Client: The target is the flagellar protein FliJ from Bordetella: MSTPSPDPAQTLRQAADRLARARRAHEHGERGLALLMQSRENFINSLRNTGLNYAQAKIKFDICLEQQRDLQKRITRELEYAQRNYLQLVSDTAKV

The starting minibinder is: SEELERRIRRLVARLDARAGSGADPSSSFRKFIDPIYKKFAKEYDPEERDDEIAFLIRFLENLL

A model of the two together, with the target as the first chain:
């Protein structure tokens, strides 16, 4: 039984799948953040109805929004890496 | 999806705890979420709504 060699097509397919997932995550996060910012007053008013005053509700929302923005930065860095990795593999394959 | 339903039920329980005794948990959650959900649903086509609902639920889990 021969030992299988690394499969370059499978490696490229895996890189493409990673890139596709990273693109979807980035698009959903960007749209979600935009709608959170657009809905800020709705969130603040809803939080006031749970016992927070206006200042407390504003601070709570803004902290959580900033945490979401920090997550989005990590998602963006993953997309950048996935894109560079995919393009490098495509380039490596084309040199054959 | 069934996982989203479980997560929603946990959010309802959190809002019930904050509202105190006598509050209707389903009514309290609806009053909290309806104006926000309507804005989210208005901006997305039906096929993408599940992903955007999941995003909203994840944010609410962090907020509440």
């Amino acid at each position: 039984m021969s030992t299988p060699s690394p499969d370059p097509a499978q490696t490229l397919r895996q890189a493409a799948d990673r890139l596709a997932r990273a693109r979807r995550a980035h698009e959903h996060g960007e749209r979600g953040l935009a709608l959170l910012m657009q809905s800020r007053e709705n969130f603040i008013n809803s939080l006031r109805n749970t016992g927070l005053n206006y200042a407390q509700a504003k601070i709570k929302f803004d902290i959580c929004l900033e945490q979401q923005r920090d997550l989005q930065k990590r998602i963006t860095r993953e997309l950048e890496y996935a894109q560079r990795n995919y393009l490098q593999l495509v380039s490596d394959t084309a040199k054959v | 999806s069934e996982e989203l339903e479980r997560r929603i039920r946990r959010l309802v329980a959190r809002l019930d705890a904050r509202a105190g005794s006598g509050a209707d948990p389903s009514s309290s959650f609806r009053k909290f979420i309806d104006p926000i959900y309507k804005k989210f649903a208005k901006e997305y086509d039906p096929e993408e709504r599940d992903d955007e609902i999941a995003f909203l639920i994840r944010f609410l889990e962090n907020l509440l």

Consultant: All structures and binding outcomes here come from computer predictions, and none is an experimental measurement.

Client: What happens with L15I and R18I together in the binder's first helix?

Consultant: Computed binding goes down sharply. In the starting design, R18 rests against target T50 and L15 grazes it. The variant cannot be placed reliably on the target, so neither the new contacts nor each substitution's share is clear. The starting design remains the template.

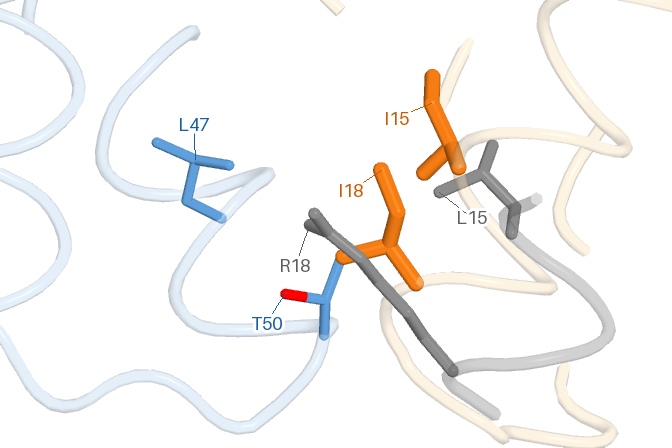
L15I and R18I near target L47 and T50, with old side chains in gray, new ones in orange and target residues in blue. In every panel, a dashed line is a polar contact in that particular model; only those that persist from model to model count as bonds in the text.

Client: What about A19G in the first helix with N62I in the third?

Consultant: This variant ranks better. Position 19 has no lasting target contact either way. N62 hydrogen-bonds to target Q67, whereas I62 lies against target C64, and binder L15 and F55 gain packing with target T50 and H28, respectively. A nonpolar side chain plausibly suits the cysteine, though the pair shares the credit. Both substitutions enter the template.

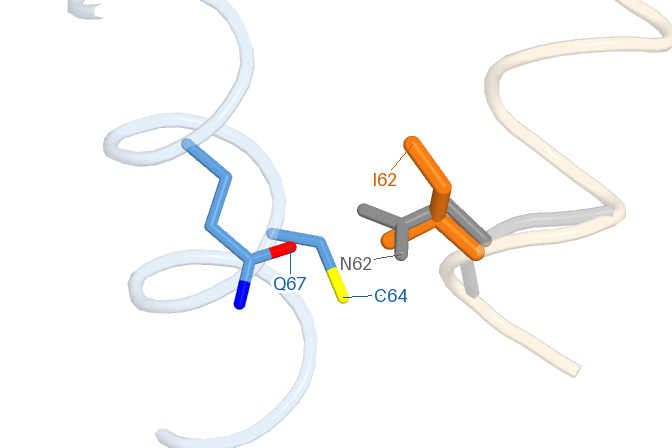
N62I with target C64 and Q67.

Client: How does the binder fare with F32H and E52R?

Consultant: It is a much poorer predicted binder. F32, in the second helix, covers target S46, L47 and T50 and makes a backbone hydrogen bond with S46. Histidine keeps only the S46 packing. In the third helix, E52 hydrogen-bonds to target H28 and forms a salt bridge with target R31, while arginine puts a positive charge beside that positive residue. Either change could hurt, and neither is kept.

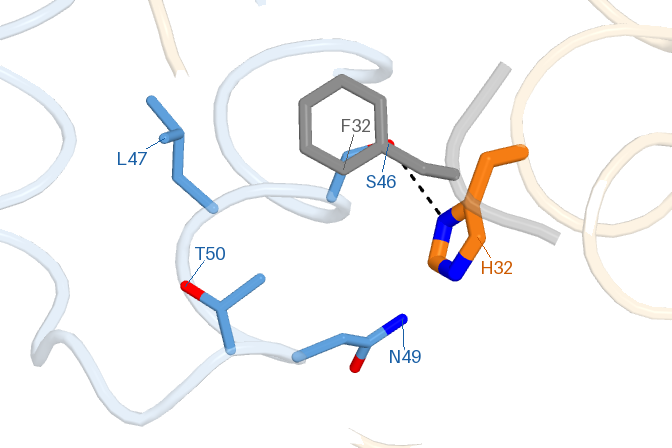
F32H with target S46, L47, N49 and T50.

Client: And K39H, in the second helix?

Consultant: It ranks far below the template. K39 lies along target Q38 and S39, but the histidine variant has no dependable position on the target. A short, rigid ring may be unable to follow this polar surface as flexible lysine does.

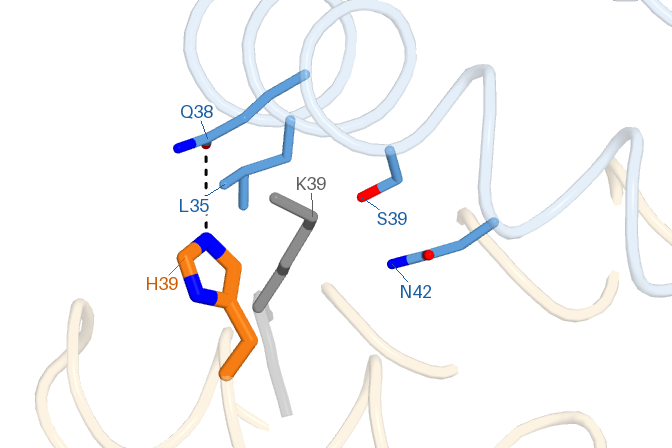
K39H with target L35, Q38, S39 and N42.

Client: What does E52Q do?

Consultant: Computed binding goes up. The glutamate's hydrogen bond to target H28 and salt bridge with target R31 give way to glutamine packing against target L35. A neutral side chain may sit more comfortably beside that leucine, and the salt bridge appears dispensable. Q52 joins the template.

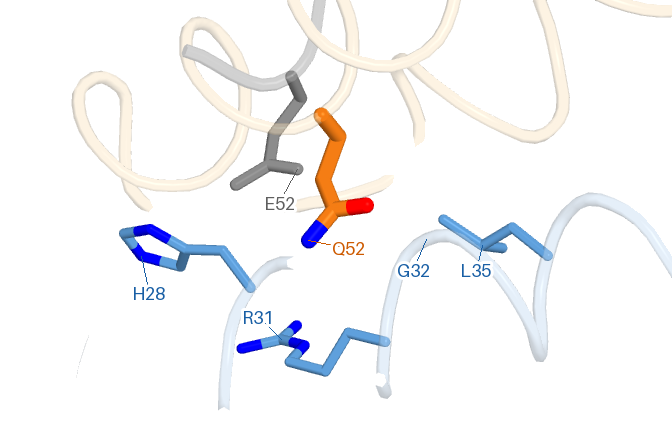
E52Q with target H28, R31, G32 and L35.

Client: Suppose F32M is combined with D51E in the third helix?

Consultant: The variant ranks much worse. Position 51 meets target H28 with either acid. Methionine at 32 keeps the packing on target S46 but loses the backbone hydrogen bond and the contacts with target L47 and T50. Binder F40 also leaves target L36, while a few contacts form elsewhere. The missing phenyl ring is a likely cause, though D51E may contribute.

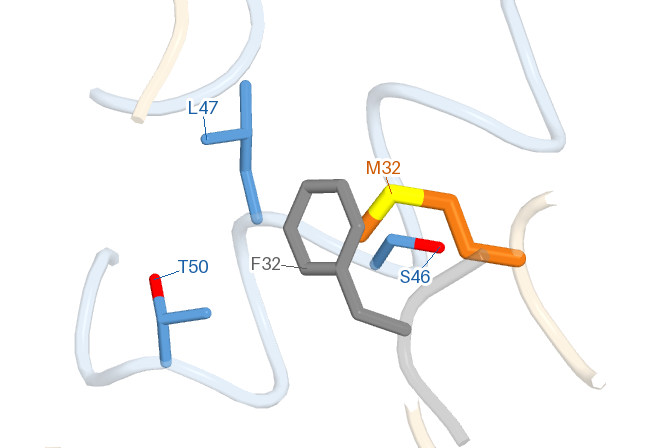
F32M with target S46, L47 and T50.

Client: What comes of S28P, in the second helix?

Consultant: It gives a poorer predicted binder. Neither residue makes a sustained target contact, and binder Q52 even gains a hydrogen bond to target H28. The contacts do not explain the decline, but proline lacks a backbone amide hydrogen and could disturb the helix.

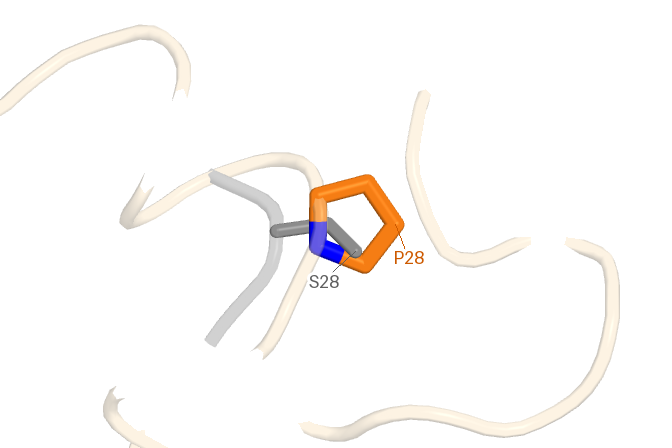
S28P, with no target residue near enough to draw.

Client: And R18I by itself?

Consultant: Computed binding goes down. In this template, R18 sits near the similarly charged target K60. Isoleucine removes that pairing and only brushes target T50. Relieving the apparent repulsion is not enough, perhaps because isoleucine, branched close to the backbone, supports a helix less well than arginine.

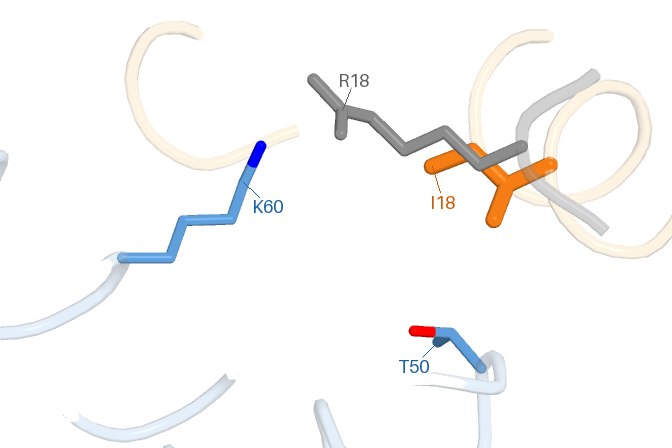
R18I with target T50 and K60.

Client: How about S26E, early in the second helix?

Consultant: That makes a better predicted binder. Neither serine nor glutamate stays in contact with the target, so the interface offers no direct explanation. A negative charge near the start of a helix often stabilizes it, which might apply here. The template now carries E26.

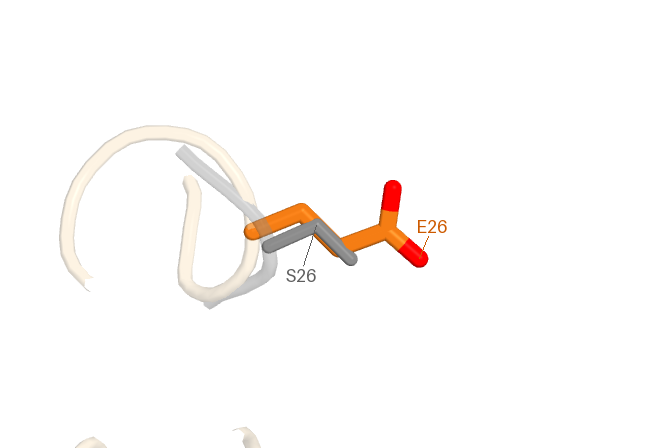
S26E, with no target residue within drawing range.

Client: What is the effect of P35A, further along that helix?

Consultant: Computed binding goes down steeply. P35 only skims target N42 and S46, and alanine makes no lasting contact. The larger change is at binder F32, which shifts from target L47 and T50 toward target N42 and F43 and loses its backbone hydrogen bond with target S46. The proline may shape the helix so that F32 lands on its patch.

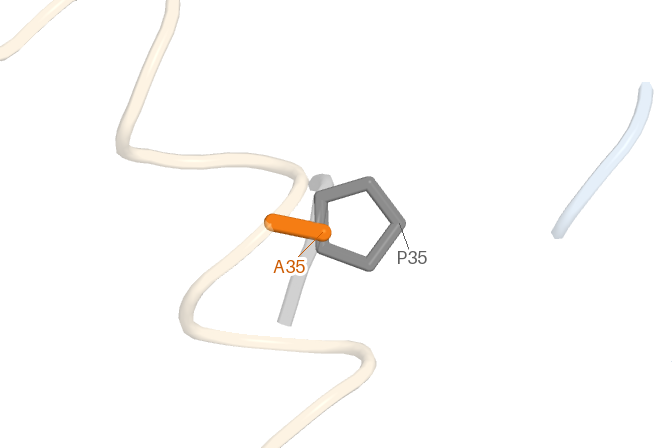
P35A, with the old binder laid onto the new pose and no target residue close enough to show.

Client: What does F32L give?

Consultant: A far poorer predicted binder. Like histidine and methionine, leucine retains only the packing against target S46. Binder I36 and K39 also lose target N42, and binder F40 loses target L36. Since this substitution stands alone, it suggests that being hydrophobic is insufficient here and that phenylalanine's broad ring is needed to reach target L47 and T50.

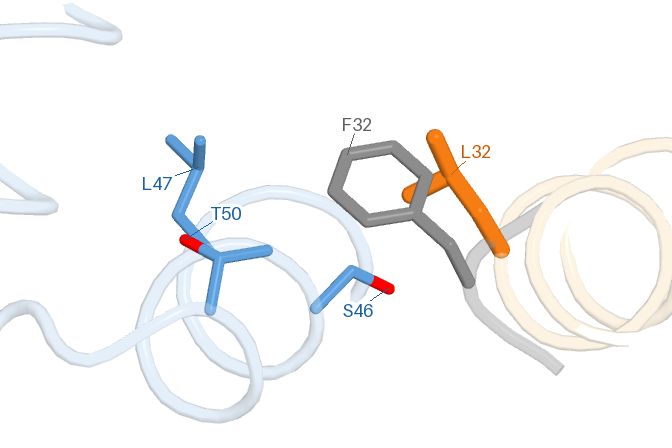
F32L with target S46, L47 and T50.

Client: And L15I on its own?

Consultant: It ranks worse than the template. The leucine's light touch on target T50 disappears, as does the hydrogen bond from binder K39 to target N42. The two side chains are the same size, so the different branching may alter how the binder's helices settle.

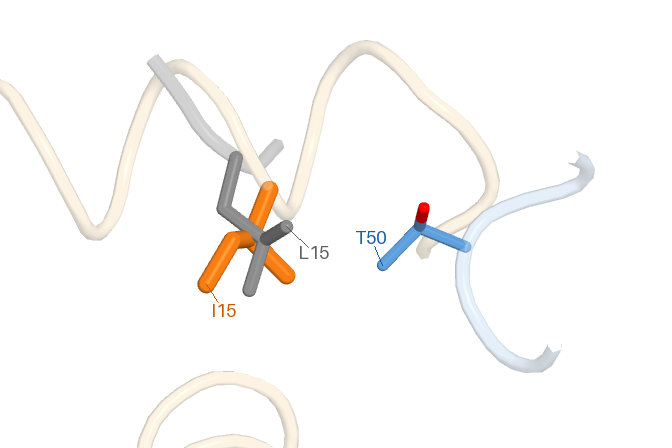
L15I with target T50.

Client: Where does F40L, in the second helix, leave the design?

Consultant: It ranks far worse. F40 spans target L35 and L36, while leucine reaches only L35. Binder K39 loses its hydrogen bonds to target N42 and the target Q38 backbone. Binder Q52 gains backbone partners at target H28 and G32, but these apparently cannot replace an aromatic ring covering both leucines.

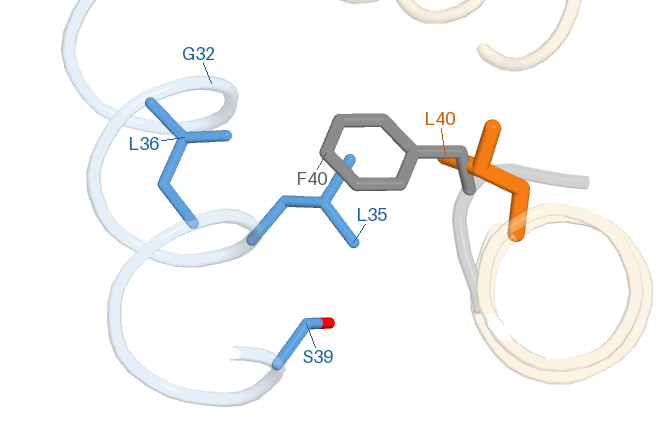
F40L with target G32, L35, L36 and S39.

Client: What about E5A in the first helix with F29M in the second?

Consultant: Computed binding goes down a long way. Neither position holds a target contact before or after. Target L35 loses binder Q52 and picks up binder E43 and Y44, which hardly explains so large a drop. An effect on the binder's own fold is possible, but it cannot be assigned to either substitution.

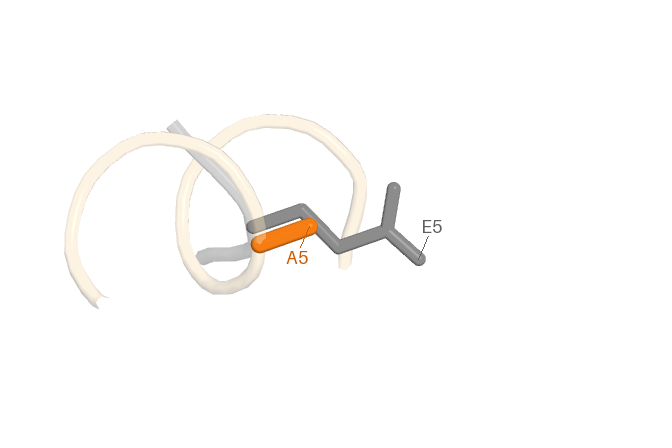
E5A, with no target residue nearby to draw.

Client: How do S28P and I62S behave together?

Consultant: They make a much poorer predicted binder. In the template, S28 has no stable target contact and I62 sits against target C64. The variant's placement is too uncertain to read contacts from. S28P was unfavorable on an earlier template, but this pair cannot show what the serine at 62 contributes.

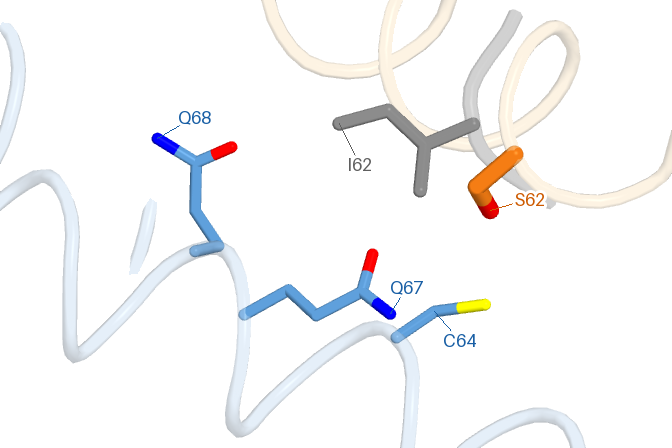
I62S with target C64, Q67 and Q68, with the variant laid onto the earlier design's pose.

Client: And I62S alone?

Consultant: It also ranks far worse, so this substitution suffices for a large loss. Serine scarcely reaches target C64. Further off, binder F32 slips from target T50 and binder I36 from target N42, while other contacts form. Together with the earlier gain when isoleucine replaced asparagine, this suggests that position 62 favors nonpolar bulk.

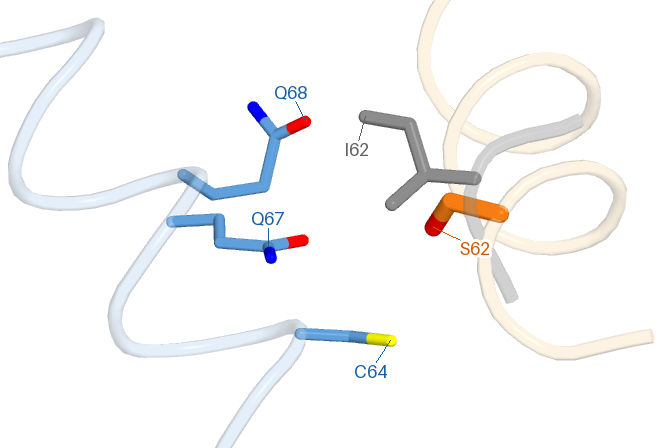
I62S with target C64, Q67 and Q68.

Client: What happens with F55Q and L63E in the third helix?

Consultant: Computed binding goes down heavily. F55 nestles against target G32, L36 and Q68, and L63 against target F43, L47, K60 and C64. No convincing arrangement is predicted for the variant. Polar side chains probably suit this largely hydrophobic surface poorly, although the two effects cannot be separated.

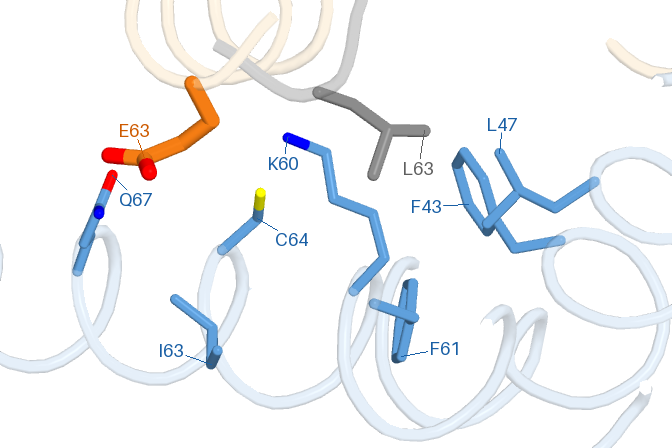
L63E with target F43, L47, K60, F61, I63, C64 and Q67, with the variant laid onto the earlier design's pose.

Client: Which design is best overall?

Consultant: The template carrying A19G, S26E, E52Q and N62I ranks far better than the start, and its interface is predicted with confidence. Its sequence is: SEELERRIRRLVARLDARGGSGADPESSFRKFIDPIYKKFAKEYDPEERDDQIAFLIRFLEILL

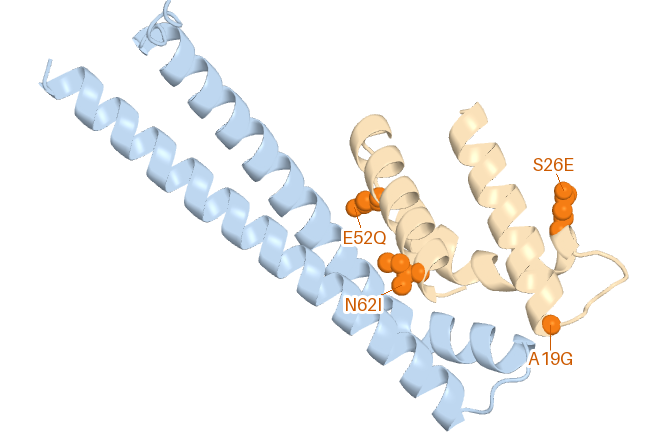
The final complex, with the target in pale blue, the binder in pale orange and side chains that differ from the start as orange spheres.

Client: So what does this target want from a binder?

Consultant: The predictions favor a hydrophobic face built from the binder's second and third helices. Phenylalanine is preferred at 32, over target S46, L47 and T50, and at 40, across target L35 and L36. Isoleucine at 62 suits target C64. Binder F55 and L63 extend this face, though they change only as a pair. Binder I36, L56 and F59 all meet target F43, but no variant tests them.

Around that face, the predictions favor lysine at 39 along target Q38, S39 and N42, and neutral glutamine at 52 beside target L35. Binder E48 supplies a salt bridge with target R31, also untested. Positions with little or no target contact matter too, with proline preferred at 35 and glutamate at 26.

The predictions argue against leucine in place of F32 or F40, serine at 62, histidine at 39, proline at 28 and isoleucine at 15 or 18. On the weaker evidence of paired substitutions, they also discourage a positive charge at 52 and polar residues at 55 and 63.